Side-chain choices for a minibinder against a Deefgea GIY-YIG nuclease family protein

The starting design is a 63-residue minibinder that lays its strands across the helices of a GIY-YIG nuclease family protein from Deefgea. All structures and changes in binding described here come from computation, not experiment.

Target: MTWFVYILVCRGNRLYTGVTTDIERRYVQHLNGKGARYTRAFPPERILIRWLCNDQRVALRVEYAIKQLTTAQKWALVAESSSLGEELRCIDGIWTEVKLKELKV

Starting design: MTEGDIYKELIKKLAGEKKNVVLMVVKYIDKGKPRIIVLIITDEAIYVVVLDKNFNIVSVKKD

Here is the predicted structure of the unmutated complex.
Amino acid sequence: MTWFVYILVCRGNRLYTGVTTDIERRYVQHLNGKGARYTRAFPPERILIRWLCNDQRVALRVEYAIKQLTTAQKWALVAESSSLGEELRCIDGIWTEVKLKELKV
Amino acid sequence: MTEGDIYKELIKKLAGEKKNVVLMVVKYIDKGKPRIIVLIITDEAIYVVVLDKNFNIVSVKKD
């Protein structure tokens, strides 16, 4: 099952990070005030970026890691998104690849 | 020594030998100083590492 980690631009140039299996359905939930308390207070204006993950557990951990970043660091992450198509790997002879891709909205 | 070799050594030093690691690298300018944020995501923990332009550790945070 395919998982996405995504960032929304919300009212006031604010950022919201989330995970979903269906970015379009989740975005509509946010627009209708049924997504999250944050996006009810600051309605979404667009999907800024999404990354594809093959595993829910990995997606949740990536989401948590991104949420540890400052707003400026999140913008830097997005600005480097074409270079963040780089493969992610594990050590000890085998790197497990989490393919992070920028998708058009 | 490549940049990738530096990240592999950092992962080994902080998290030990792991089978599955997600690595995300963010390069940015903080108050005029170049910084590299390395997100090391393992099955057991998440490490947020900040490096300077010479790959010296500025800070480490373990989740």

The binder's first strand sets M24, V26 and Y28 along a patch formed by target Q73, A76 and L77. Binder L39, I41 and I46 gather around target A65, while a binder loop hydrogen-bonds to target R61 and pairs its D43 with target R57. The binder's helix touches target W95. Each variant is made from, and compared with, the best design so far, called the incumbent. Edits always name binder residues.

1. Problem: I37V shortens a second-strand residue that rests on target Q73. Should this variant be considered a downgrade?

Solution: No, it is predicted to be essentially a lateral move, and the starting design stays. Valine still reaches target Q73, so the extra carbon of isoleucine seems to add little.

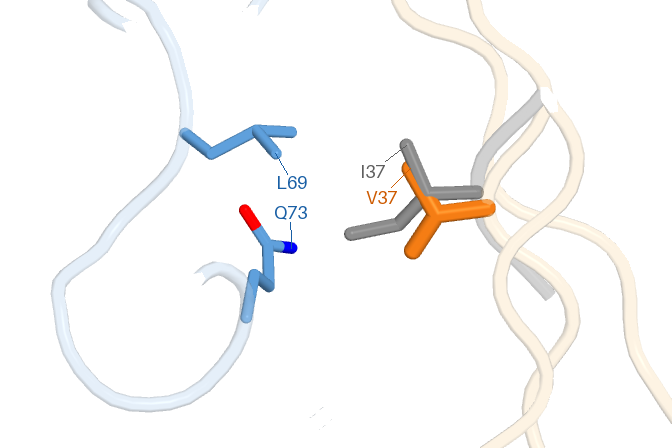
I37V beside target L69 and Q73, with the old side chain gray, the new one orange and target residues blue. Dashes in these pictures mark polar contacts in a single prediction; the text goes by what most predictions agree on, which may be fewer bonds.

2. Problem: Binder L23 touches target L88, I41 lies against target R61, V62 and A65, and the backbone of loop residue T42 hydrogen-bonds to that arginine. How would L23I+I41W+T42E change engagement with the target?

Solution: It weakens predicted engagement and is dropped. No reliable bound arrangement emerges. Tryptophan may be too bulky to fit against the target helix, but the three effects cannot be separated.

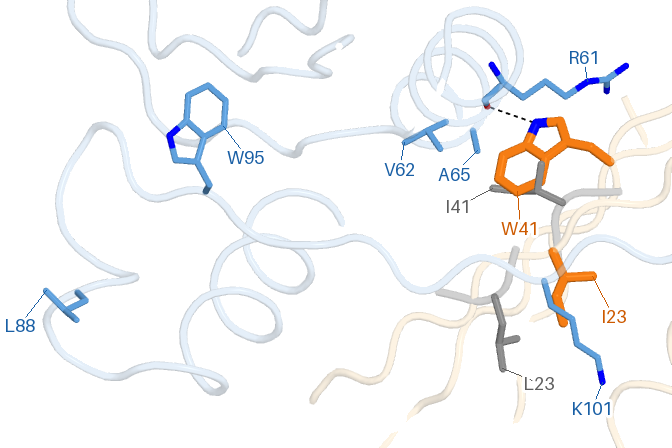
I41W and L23I with target R61, V62, A65, L88 and W95.

3. Problem: K27R changes a first-strand lysine that only grazes target A76 and E80. I need a binder at least as good as the incumbent. Does this variant clear that bar?

Solution: Yes, it is predicted to surpass it by far, and it becomes the incumbent. Arginine forms a salt bridge with target E80, and the binder shifts. Binder V21 gains a backbone hydrogen bond with target W95 and V22 meets target V62, while the binder's helix moves from target W95 to I94. The benefit may owe as much to this reseating as to the charge pair.

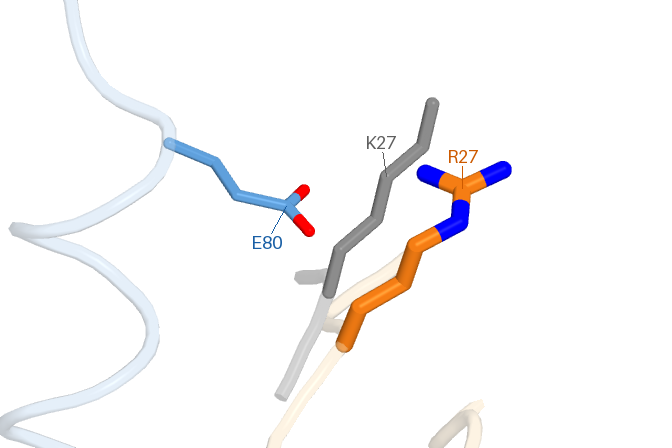
K27R beside target E80.

4. Problem: V22P puts proline in the first strand, where valine nestles against target V62 and W95. Is this a downgrade?

Solution: Yes, a large predicted downgrade, so valine stays. The binder cannot be placed with confidence. Proline lacks an amide hydrogen and restricts the backbone, which probably distorts the strand where it pairs with the target.

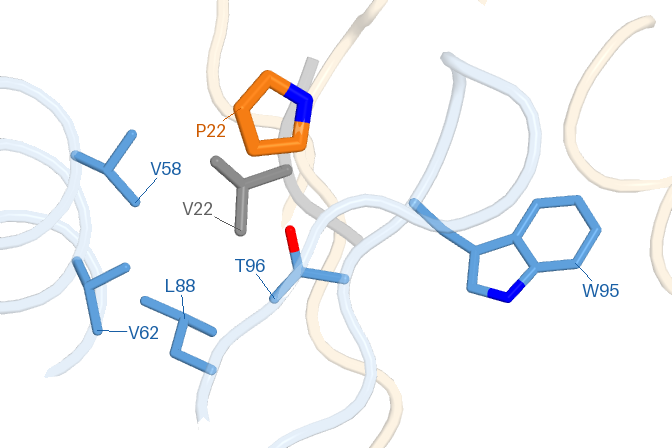
V22P among target V58, V62, L88, W95 and T96.

5. Problem: On the binder's first strand, M24 contacts target W51, V62 and E97, and V26 contacts target A76 and L77. How would M24F+V26K affect engagement?

Solution: It greatly strengthens modelled engagement, and both edits carry forward. F24 keeps methionine's partners and adds target L77 and L88. K26 lies along target L77, hydrogen-bonds to S81 and forms a salt bridge with E97. A better-filled hydrophobic pocket and a new charge pair plausibly outweigh the loss of binder R27's salt bridge, though neither edit can be credited alone.

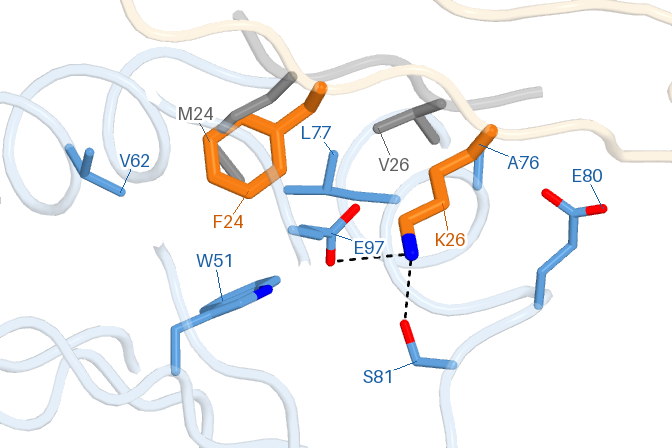
M24F and V26K with target W51, V62, L77, S81 and E97.

6. Problem: Binder loop residue N20 hydrogen-bonds to target R57, V22 touches target V62 and W95, and F24 fills the pocket by target W51. Is N20W+V22L+F24E at least as good as the incumbent?

Solution: No, it is predicted to fall far short and is discarded. There is no dependable complex to inspect. Burying a carboxylate among hydrophobic residues, close to target E97, is a likely cost, although the other edits may contribute.

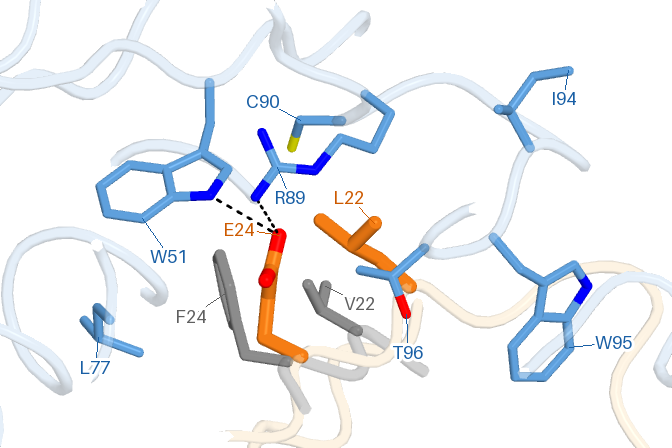
F24E and V22L with target W51, L77, I94 and W95.

7. Problem: F24E+Y28R+A45S replaces the pocket phenylalanine, a first-strand tyrosine resting on target A76, and a loop alanine that brushes target R61. Should it count as a downgrade?

Solution: Yes, the computed downgrade is large, and the incumbent holds. Again the binder has no trustworthy placement. Sharing F24E with the previous variant adds to the suspicion that charge is unwelcome in the pocket, without isolating that edit.

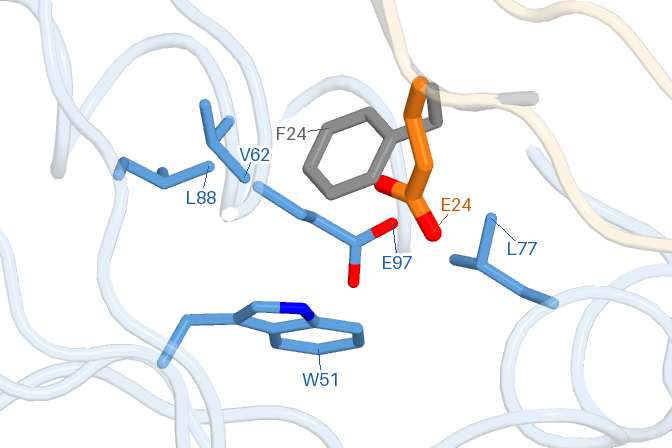
F24E among target W51, V62, L77, L88 and E97.

8. Problem: Binder V22 sits against target V62 and W95, while K26 reaches target L77, S81 and E97. What does V22I+K26L do to engagement?

Solution: It sharply weakens predicted engagement and is not kept. I22 trades target V62 for V58, and L26 retains only target L77. Leucine cannot replace lysine's salt bridge or hydrogen bond, a likely penalty alongside the altered fit at position 22.

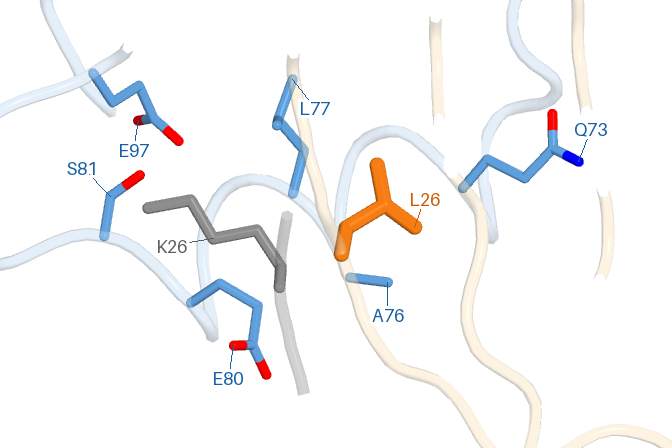
K26L with target A76, L77, S81 and E97.

9. Problem: Binder I37 touches target Q73 and A76, third-strand V48 skims target L69 and Q73, and the binder's fourth-strand K61 has no consistent partner. Does I37V+V48I+K61Y meet the incumbent's standard?

Solution: Yes, it is predicted to exceed it, and all three edits are adopted. I48 settles against target Q68 and L69, V37 keeps target Q73, and Y61 only grazes target Q68. Binder Y28 also gains a hydrogen bond to target Q73. Since I37V alone is neutral in the starting design, fuller packing at 48 is a plausible but unproven explanation.

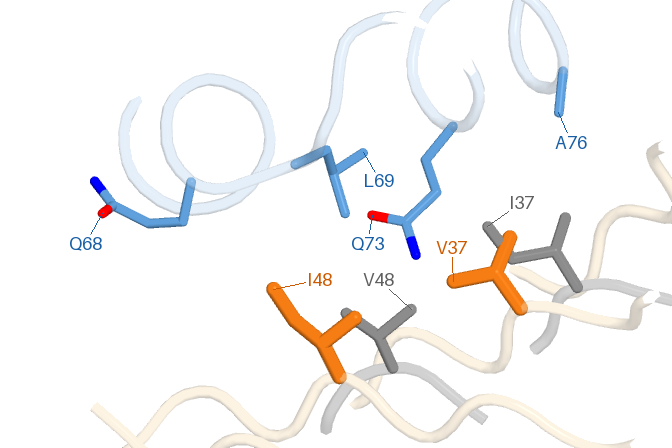
V48I and I37V with target Q68, L69, Q73 and A76.

10. Problem: D63R reverses the charge of the binder's last residue, which hydrogen-bonds to target Y64. Is that a step down?

Solution: No, it is a sideways step in the prediction, and D63 stays. Arginine also hydrogen-bonds to target Y64, suggesting that the sign of the charge matters little here.

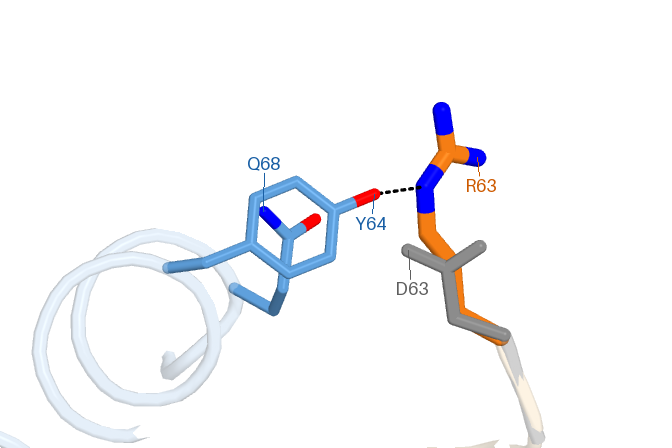
D63R beside target Y64 and Q68.

11. Problem: Binder K26 now lies across target A76 and L77 and pairs with target E97. How would K26W alter engagement?

Solution: Engagement is expected to weaken, so lysine stays. Tryptophan spreads over target L69, Q73, A76, L77 and E80 and hydrogen-bonds to the Q73 backbone. However, the salt bridge disappears, and binder F24 loses touch with target L77. The broader contact apparently fails to repay those losses.

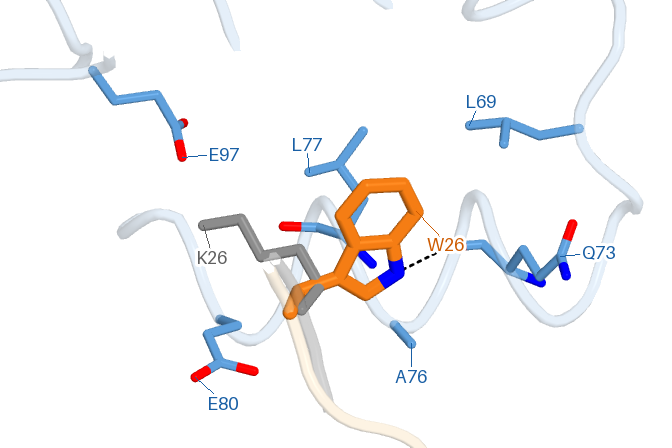
K26W with target L69, Q73, A76, L77, E80 and E97.

12. Problem: K26T+D43L changes the strand lysine paired with target E97 and the loop aspartate paired with target R57. Does it clear the incumbent's bar?

Solution: No, it misses by a wide computed margin and is set aside. T26 touches target A76 and L77 and hydrogen-bonds to the A76 backbone, while L43 leans on target R57. These neutral contacts seem poor substitutes for two salt bridges, though each edit's share is unknown.

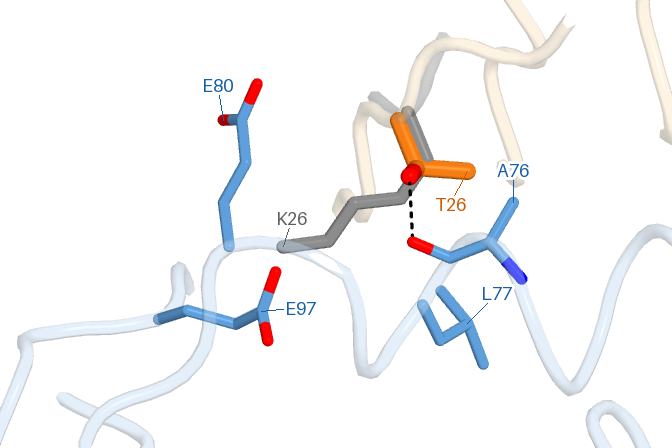
K26T with target A76, L77, E80 and E97.

13. Problem: Binder F24 contacts target W51, V62, L77, L88 and E97, and I48 covers target Q68 and L69. Would F24M+I48T be a downgrade?

Solution: Yes, a severe one is predicted, and neither edit is kept. M24 retains only target W51, and T48 scarcely reaches target L69. The binder shifts, losing the hydrogen bonds from its N20 and V21 to target W95. Thinner hydrophobic packing at both sites probably unseats it.

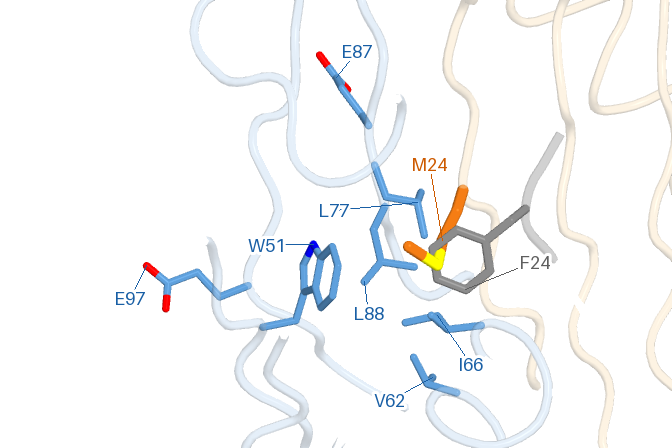
F24M among target W51, V62, L77, L88 and E97.

14. Problem: Binder K26 pairs with target E97, Y28 lies on target A72, Q73 and A76, and the A45 backbone hydrogen-bonds to target R61. How does engagement respond to K26L+Y28N+A45Q?

Solution: Modelled engagement becomes much weaker, leaving the incumbent in place. The binder sits differently, and none of the new residues holds a lasting contact. Removing both the charge and the ring from the first strand may release its grip on the target helix.

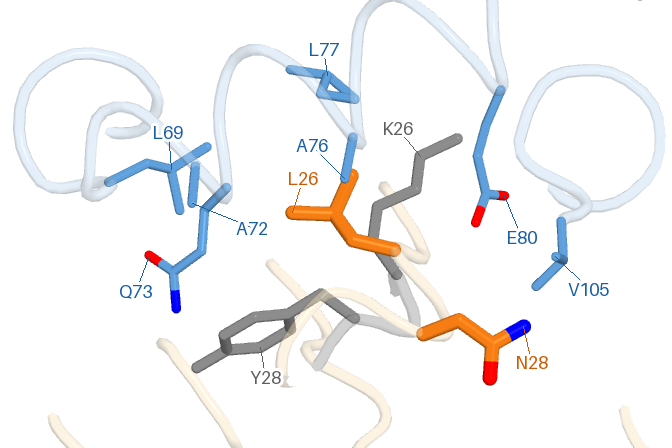
K26L and Y28N with target A72, Q73, A76 and L77.

15. Problem: Binder F24 occupies the pocket, I41 rests on target R61, V62 and A65, and third-strand I46 meets target Y64 and A65. Does F24H+I41V+I46H at least match the incumbent?

Solution: No, it falls far short in the prediction and is rejected. No convincing bound structure is found. Two polar histidines and a shorter valine presumably erode the hydrophobic face across three strands.

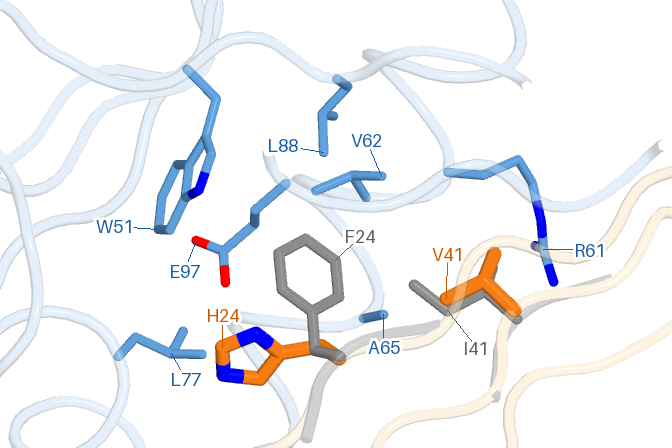
F24H and I41V with target W51, R61, V62, A65, L77 and L88.

16. Problem: V22A+K26S+A45G changes the valine against target V62 and W95, the lysine paired with target E97, and the alanine whose backbone bonds to target R61. Should we call it a downgrade?

Solution: Yes, a large computed downgrade, so the incumbent remains. A22 and G45 hardly reach their former partners, and S26 touches target A76 and L77 with no salt bridge. Lost packing, lost charge and a more flexible loop could all contribute.

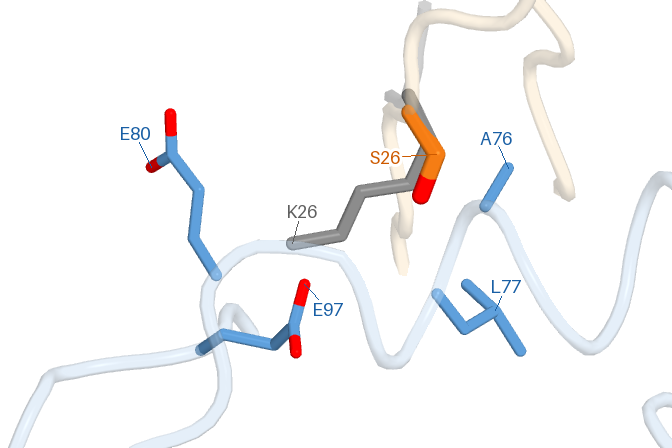
K26S with target A76, L77, E80 and E97.

17. Problem: Binder K26 contacts target A76, L77 and E97, I48 lies on target Q68 and L69, and third-strand V50 brushes target Q73. How would K26G+I48T+V50I change engagement?

Solution: It weakens predicted engagement and is not adopted. All three new residues make only glancing contacts, so losing the salt bridge and the packing at 48 is the likely cost. The contacts do not explain why the penalty is milder than for several other variants lacking K26.

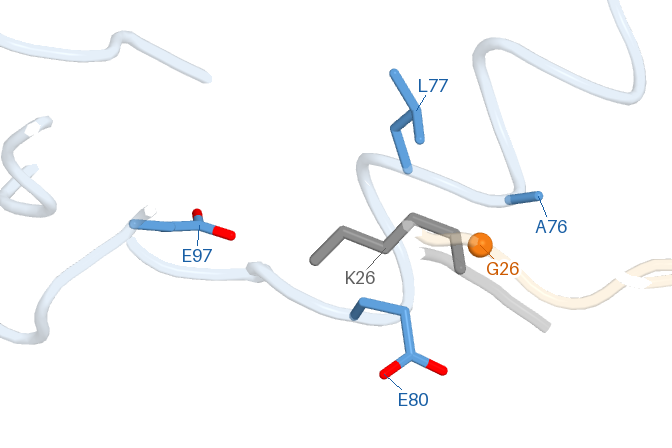
K26G with target A76, L77, E80 and E97.

The best design overall is variant 9, which carries M24F+V26K+K27R+I37V+V48I+K61Y and is predicted to bind far better than the start.

Final design: MTEGDIYKELIKKLAGEKKNVVLFVKRYIDKGKPRIVVLIITDEAIYIVVLDKNFNIVSVYKD

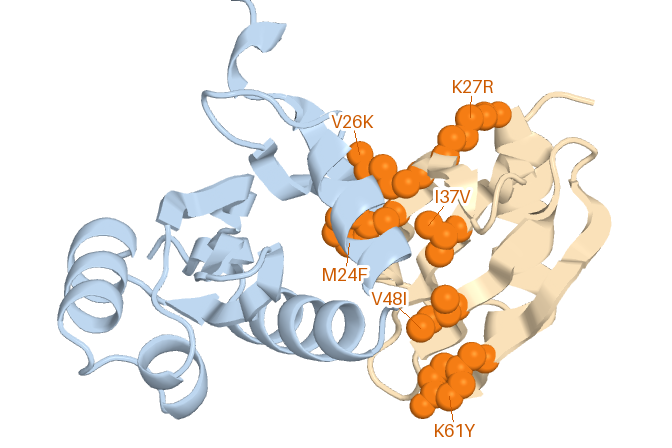
The final complex, with the target pale blue, the binder pale orange and side chains that differ from the start as orange spheres.

The predictions favor a binder whose first strand pairs with the target backbone at G93 and W95 and presents a hydrophobic face with charged edges. On the binder, that means valine at 22, phenylalanine at 24 in the pocket lined by target W51, V62, L77 and L88, and large aliphatic residues at 39, 41, 46 and 48 along target R61 to L69. At the edges, they favor lysine at 26 for target E97, while tyrosine at 28 meets target Q73 and aspartate at 43 pairs with target R57. Arginine at 27 brings a large predicted gain, although its salt bridge does not persist. Binder positions 37 and 63 tolerate the substitutions tried.

The predictions argue most directly against proline at 22 and against trading lysine 26 for tryptophan. Combined edits also suggest avoiding charged or polar residues at 24, and smaller or more polar side chains across the hydrophobic face.